# The face of TdiR around its loop phenylalanine

A phenylalanine sits just after a proline in a loop of TdiR, a transcriptional regulatory protein from Hyphomicrobiales. Together with a neighbouring helix, that loop formed the site for a two-helix minibinder of 64 residues. Nothing here was measured: both the structures and the effects on binding were computed.

The target sequence: MGDLRRTIAVVDDDASIRRSVGRLVNAYGFANIEYASAEAFLVRDPAVAIDCLVLDIDLGGISGIELQHRLKEAGVNLPVIFITALEDNRLRTEAEREGCIAYLRKPFAGSVLIAAIKKALGL

The starting binder, which served as the current lead at the outset: SEEEREEIYIIIADTIFYYYMRLYYELRNNPDIDEEEKEELLEELEAEAEELYEELEALAEEEE

Computed backbone of the complex, before any changes:
């Protein structure tokens, strides 16, 4: 039951978008955990298992790209899907250099995000 | 069937998600609406989307 359901962490400082993404992944049968900032994610309870990270680039503090960089340096190798409303090809290049499963421009169709999540999970 | 119900549930969830996200950014990026009015409209849009999700979740709970 609980251990058969994969958990998607959603990190976005926009509460409305964060909740909407969470509801979408829940509708597809995934559990979700919401974080309002990169800082909140960094101090998370490490006992909470997370299988995939949906990560906004434009966060109010530490950026999503910087968060991924810090996670990699700490040896945390989570699959990452970046999401962003920003139209900046330099950010795409930086995100891809840090490593990610996908890079999605907002607004995106829910099926696009779910396909990326399934890829991240090997489904 | 249960499979048809799950497919319909997913289609509705996808529709609410894309409808909400698209309108959210169209409103937020609209230069003809002042910032205070944008905040009010975005709150109303969020409330509408939340009601739709709540109805969808209630339907899923009724279908044991």
């Amino acid at each position: 039951m609980g251990d058969l359901r994969r958990t998607i962490a959603v990190v976005d400082d926009d509460a409305s978008i964060r909740r909407s993404v969470g509801r979408l992944v829940n509708a597809y049968g995934f559990a979700n955990i919401e974080y309002a900032s990169a800082e909140a994610f960094l101090v998370r309870d490490p006992a909470v298992a997370i299988d995939c990270l949906v990560l906004d680039i434009d966060l109010g503090g530490i950026s999503g790209i910087e968060l991924q960089h810090r996670l990699k340096e700490a040896g945390v190798n989570l699959p990452v899907i970046f999401i962003t409303a920003l139209e900046d090809n330099r950010l795409r290049t930086e995100a891809e250099r840090e490593g990610c499963i996908a890079y999605l421009r907002k607004p995106f169709a829910g099926s696009v995000l779910i396909a990326a999540i399934k890829k991240a999970l090997g489904l | 069937s249960e499979e048809e119900r799950e497919e319909i549930y997913i289609i509705i969830a996808d529709t609410i998600f894309y409808y909400y996200m698209r309108l959210y950014y169209e409103l937020r990026n609209n230069p003809d609406i002042d910032e205070e009015e944008k905040e009010e409209l975005l709150e109303e849009l969020e409330a509408e989307a939340e009601e739709l999700y709540e109805e969808l979740e209630a339907l899923a709970e009724e279908e044991e």

## The centre of the site

The first mutant combined F17M, E46R and E57Q. Binder F17 lay against target S20, V21, L24, F108, A109 and G110. Binder E46 engaged target S16 and R19, while E57 grazed target R23. Computed binding fell sharply, and no reliable complex emerged. Losing the ring and placing arginine beside arginine were both plausible causes.

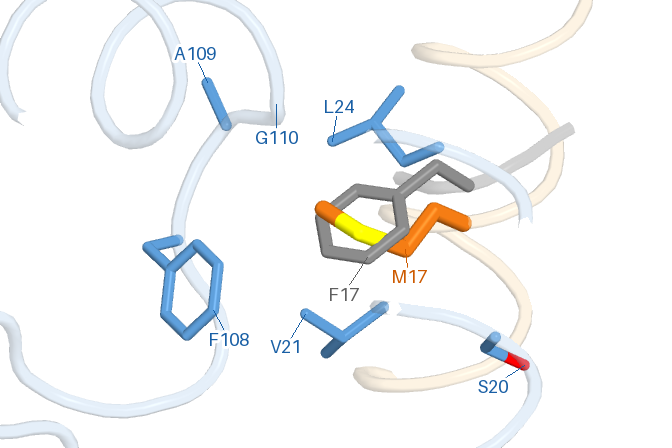
F17M near target S20, V21, L24 and F108, with the old side chain gray, the new one orange and target residues blue. Throughout, dashed lines are the polar contacts of just the one model drawn; the text goes by what most predictions agree on, which may be fewer bonds.

F17E came with R28N and E46L, where binder R28 had formed a salt bridge with target D14. These edits were predicted to impair binding severely. Binder E17 hydrogen-bonded to target S20 but lost F108, and N28 and L46 found no steady partners. A charge probably suited the nonpolar centre poorly, though two salt bridges vanished as well.

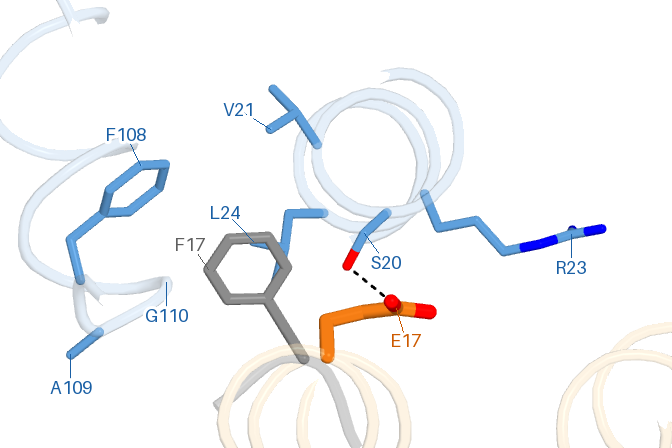
F17E beside target S20, R23, L24 and F108.

## The flanks of the site

Next came Y9F, A13I and E54D. Binder Y9 rested on target A27, A13 brushed target L24 and A27, and E54 had no lasting contact. Computed binding went up, and this became the current lead. Binder I13 packed against target A27 and D54 paired with target R23, while F9 lacked a steady partner. Added nonpolar bulk and the new charge pair may both have helped.

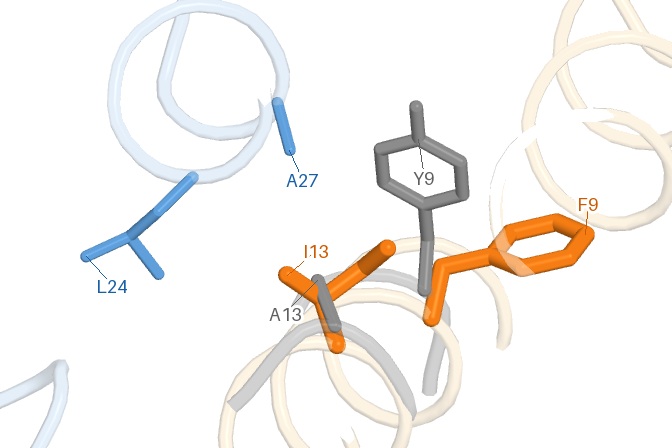
A13I and Y9F near target L24 and A27.

Y25F, E50F and D54P followed. Binder Y25 touched target I17, A85 and K106, hydrogen-bonding to the lysine, while E50 and D54 paired with the target's arginines. Computed binding dropped steeply. Binder F25 kept its packing without the hydrogen bond, and the salt bridges from 50 and 54 disappeared. Proline may also have distorted the second helix.

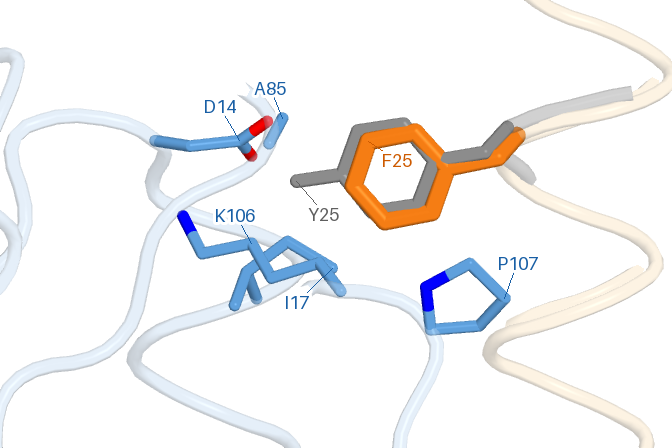
Y25F beside target I17, A85, K106 and P107.

R28K and E50D altered the binder's partners for target D14 and for target R19 and R23, respectively. Computed binding was essentially unchanged, so the current lead stayed. Both replacements kept their salt bridges, suggesting that charge mattered more than exact shape here.

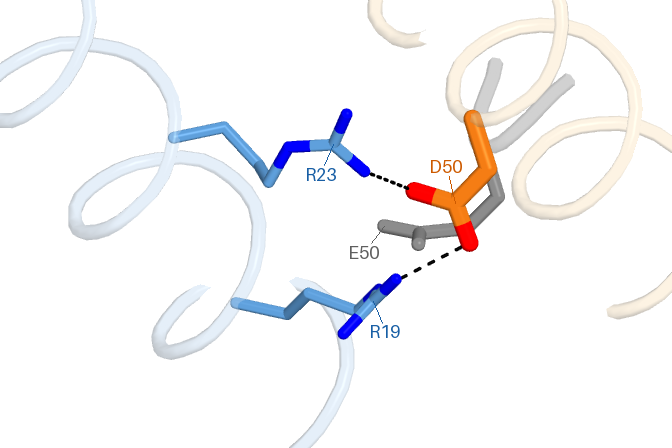
E50D facing target R19 and R23.

E50D then appeared with Y24K. Binder Y24 had hydrogen-bonded to target D14 and lain against S16 and I17. The pair was predicted to improve binding and joined the current lead. Binder K24 formed a salt bridge with target D14, hydrogen-bonded to S16 and still touched I17, while D50 held both arginines. The new charge pair was the likelier contributor, although Y24K was never tested alone.

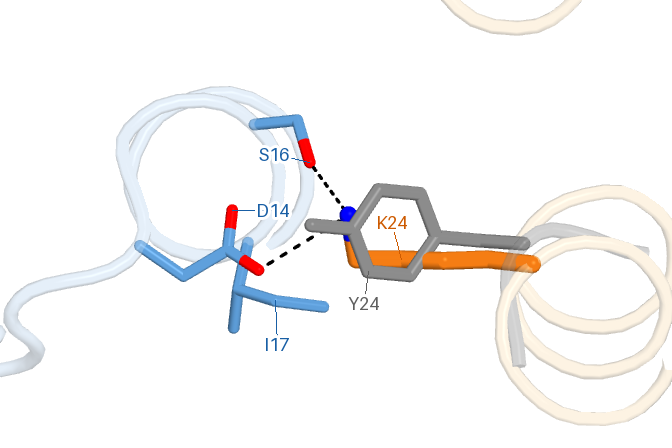
Y24K beside target D14, S16 and I17.

## Along the target helix

Another mutant carried I13A, F17Q and E57L. Binder I13 now touched target L24 and A27, F17 occupied the centre, and E57 paired with target R23. Computed binding plunged, leaving no trustworthy docked structure. Removing nonpolar bulk and an acid together may have left too little to hold the binder.

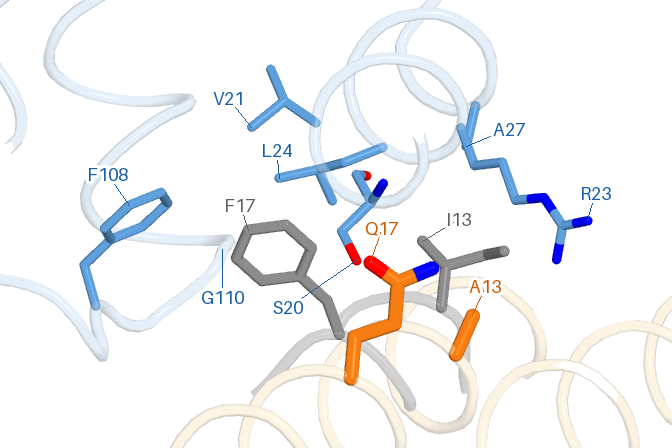
F17Q and I13A near target V21, L24, A27 and F108.

Then came E6Y, I10L and E55A. Of the old binder residues, only I10 had steady contacts, with target A27 and Y28. Computed binding rose, and all three edits entered the current lead. Binder Y6 hydrogen-bonded to the backbone of target A27, L10 kept the same neighbours, and A55 stayed off the target. The tyrosine's reach offered a plausible, unisolated explanation.

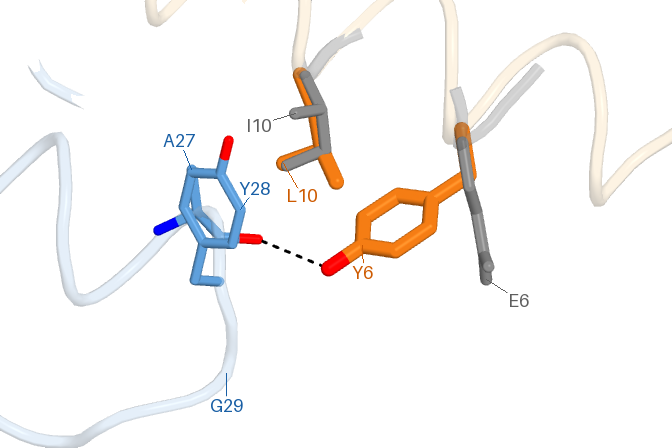
I10L and E6Y near target A27, Y28 and G29.

## The proline loop and the rim

I12R was paired with Y18N. Binder I12 had no stable target contact, whereas Y18 covered target P107, F108 and A109. Computed binding held about level, and the edits were not kept. Binder R12 remained unengaged. N18 retained target A109 and hydrogen-bonded to the G110 backbone, perhaps partly offsetting the lost ring, while binder K24 lost its salt bridge.

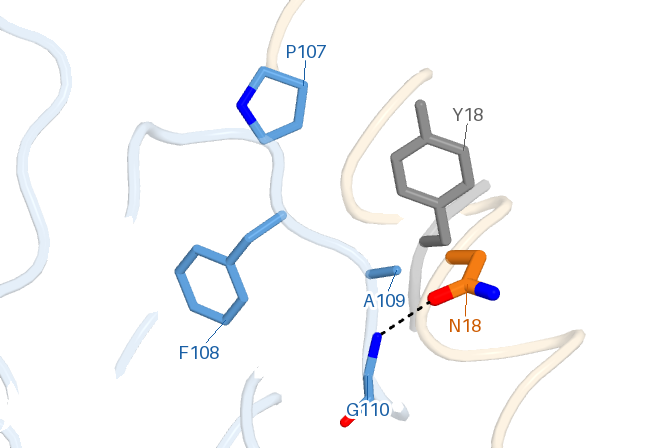
Y18N beside target P107, F108, A109 and G110.

I13A, Y18E and Y25F changed binder residues that touched, in turn, target L24 and A27, the proline loop, and target A85 and K106. The combination was predicted to impair binding. Binder A13 hardly reached the target and E18 kept only target A109, although F25 added P107. Thinner packing at 13 and 18 was a likely cause.

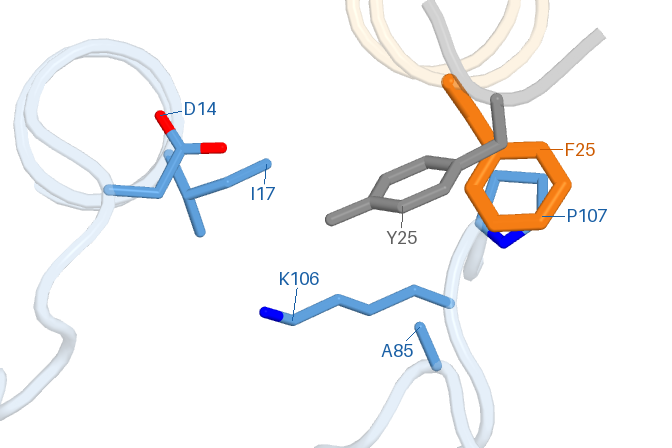
Y25F near target A85, K106 and P107.

In Y6M, R22H and E57A, the old binder residues had engaged the target's A27 backbone, P107 and R23, respectively. Computed binding went down. Binder H22 still touched the proline, but M6 and A57 had no lasting partners. The missing hydrogen bond and salt bridge could each have contributed.

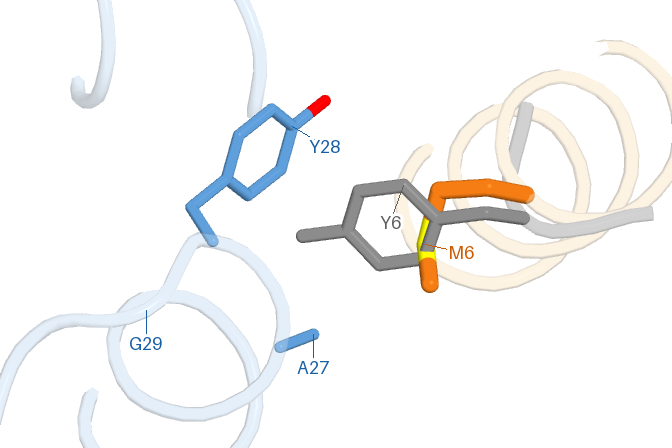
Y6M near target A27, Y28 and G29.

Y18N again replaced the ring over the target's proline loop, now alongside D34L, in a binder loop with no steady target contact. This mutant was predicted to impair binding. Binder N18 behaved as before, K24 again lost its salt bridge, and L34 stayed unengaged. The contacts did not explain the difference from the earlier Y18N mutant.

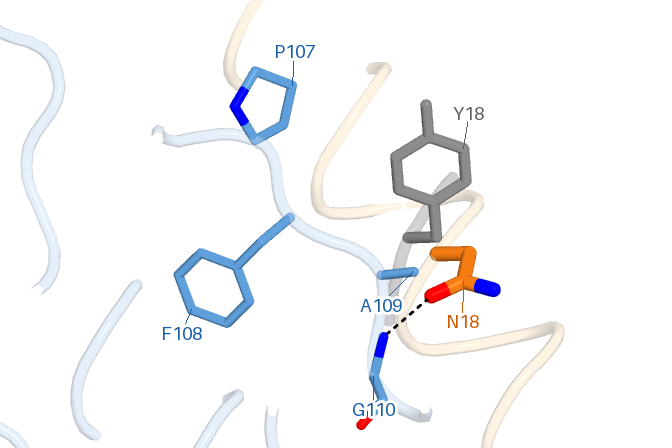
Y18N against the target stretch from P107 to G110.

Y18N with R22Q changed two binder residues that both rested on target P107. Computed binding declined. Binder N18 again reached the target's G110 backbone, but Q22 only skimmed P107 and K24 lost target D14 and I17. Uncovering the proline may have been part of the cost.

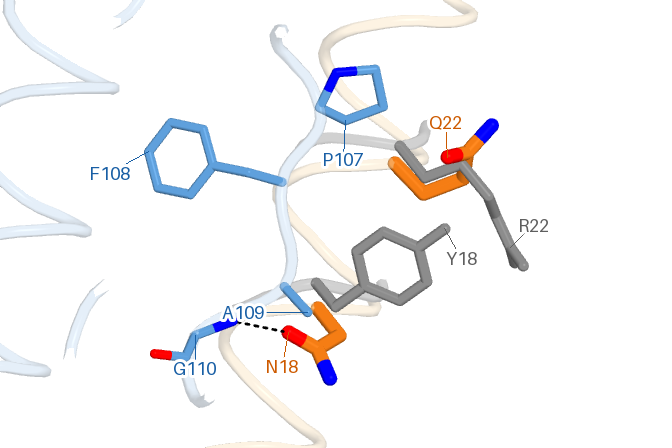
Y18N and R22Q near target P107, F108, A109 and G110.

F9L, D14Y and Y18P came together. Binder F9 touched target A27, binder D14 hydrogen-bonded to target Y28, and binder Y18 lay on the loop. They were predicted to impair binding greatly, and the binder could not be placed with confidence. Proline may have disrupted the main binding helix, and tyrosine at 14 may have crowded the interface.

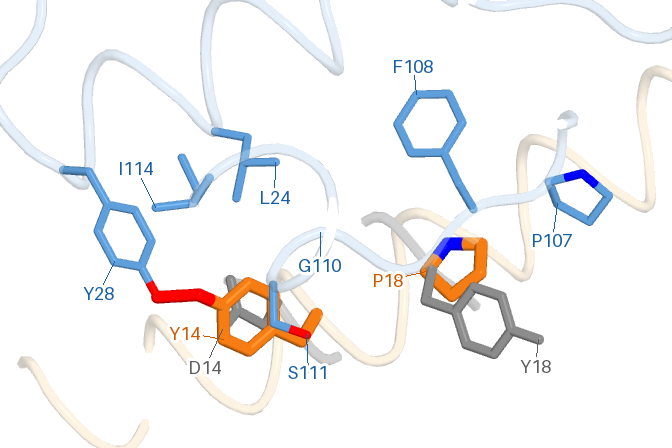
D14Y and Y18P near target Y28, P107, F108 and S111.

Y6P and E57D replaced the binder's partners for the target's A27 backbone and R23. Computed binding went far down. Neither new residue held a steady contact. Proline had no hydroxyl to offer and may have strained the helix, while aspartate was perhaps too short to reach the arginine.

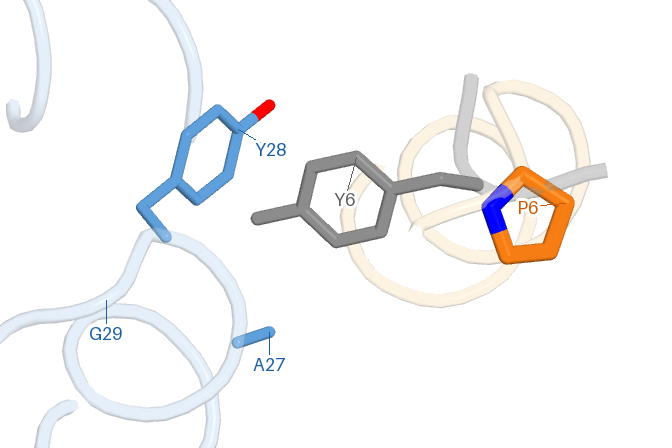
Y6P near target A27, Y28 and G29.

## Around target S16 and S20

F17K and K24Q changed the binder's central ring and its lysine contacting target D14, S16 and I17. Computed binding collapsed, with no dependable model of the complex. Every mutant lacking binder F17 had fared very poorly in the predictions, suggesting that the ring mattered, although each carried other edits too.

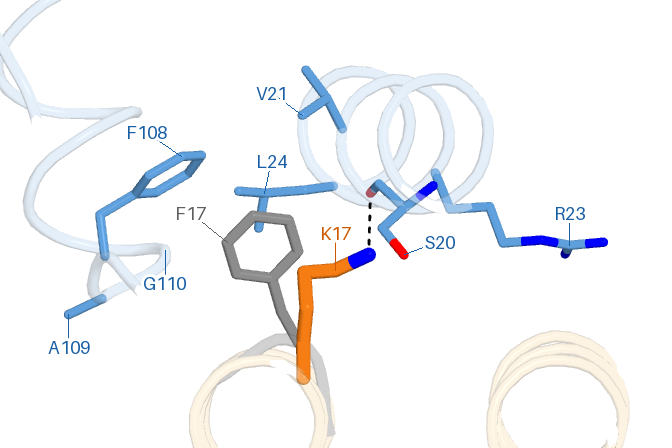
F17K among target S20, V21, L24 and F108.

Y20F, A49V and Y53F involved two binder residues without steady contacts and one, Y53, that leaned on target R23. Computed binding remained much the same, and the current lead stood. Binder F20 touched target S16 and S20, V49 stayed unengaged, and F53 kept the arginine contact. The two hydroxyls appeared dispensable.

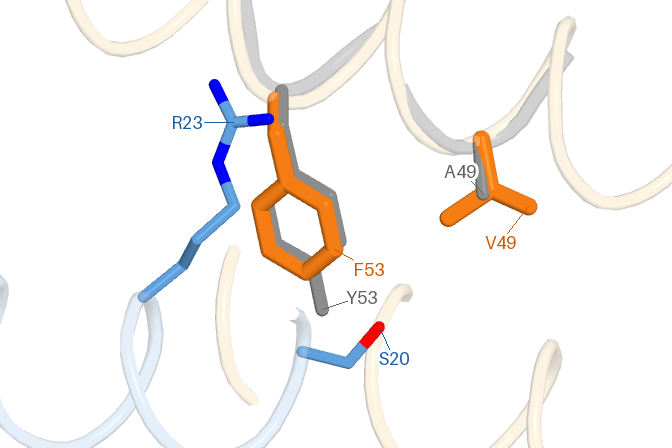
Y53F and A49V near target S20 and R23.

## The whole interface

The best design overall carried E6Y, Y9F, I10L, A13I, Y24K, E50D, E54D and E55A. Its computed binding was far above that of the starting binder, and its interface was modelled with confidence.

Its sequence: SEEERYEIFLIIIDTIFYYYMRLKYELRNNPDIDEEEKEELLEELEAEADELYDALEALAEEEE

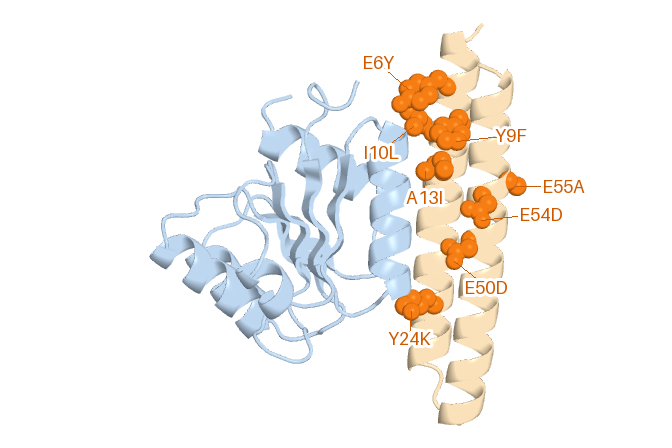
The final complex, with the target pale blue, the binder pale orange and side chains that differed from the start as orange spheres.

The predictions favored a nonpolar centre, with binder F17 between target V21, L24 and F108, and M21 beside it on target I17 and the loop. Sizeable side chains at binder 18, 22 and 25 covered the stretch around target P107, though asparagine at 18 was tolerated once. Toward target A27 and Y28, the preferred design had hydrophobic residues at binder 9, 10 and 13, with hydrogen bonds from binder Y6 and D14.

Around that centre, the predictions favored complementary charges: binder K24 and R28 facing target D14, and acids at binder 50, 54 and 57 facing target R19 and R23, with an aromatic ring at 53. They argued against replacing F17, shrinking I13, removing or reversing those acids, shortening E57, and putting proline in either helix. Because the edits always came in groups, each preference remained an inference.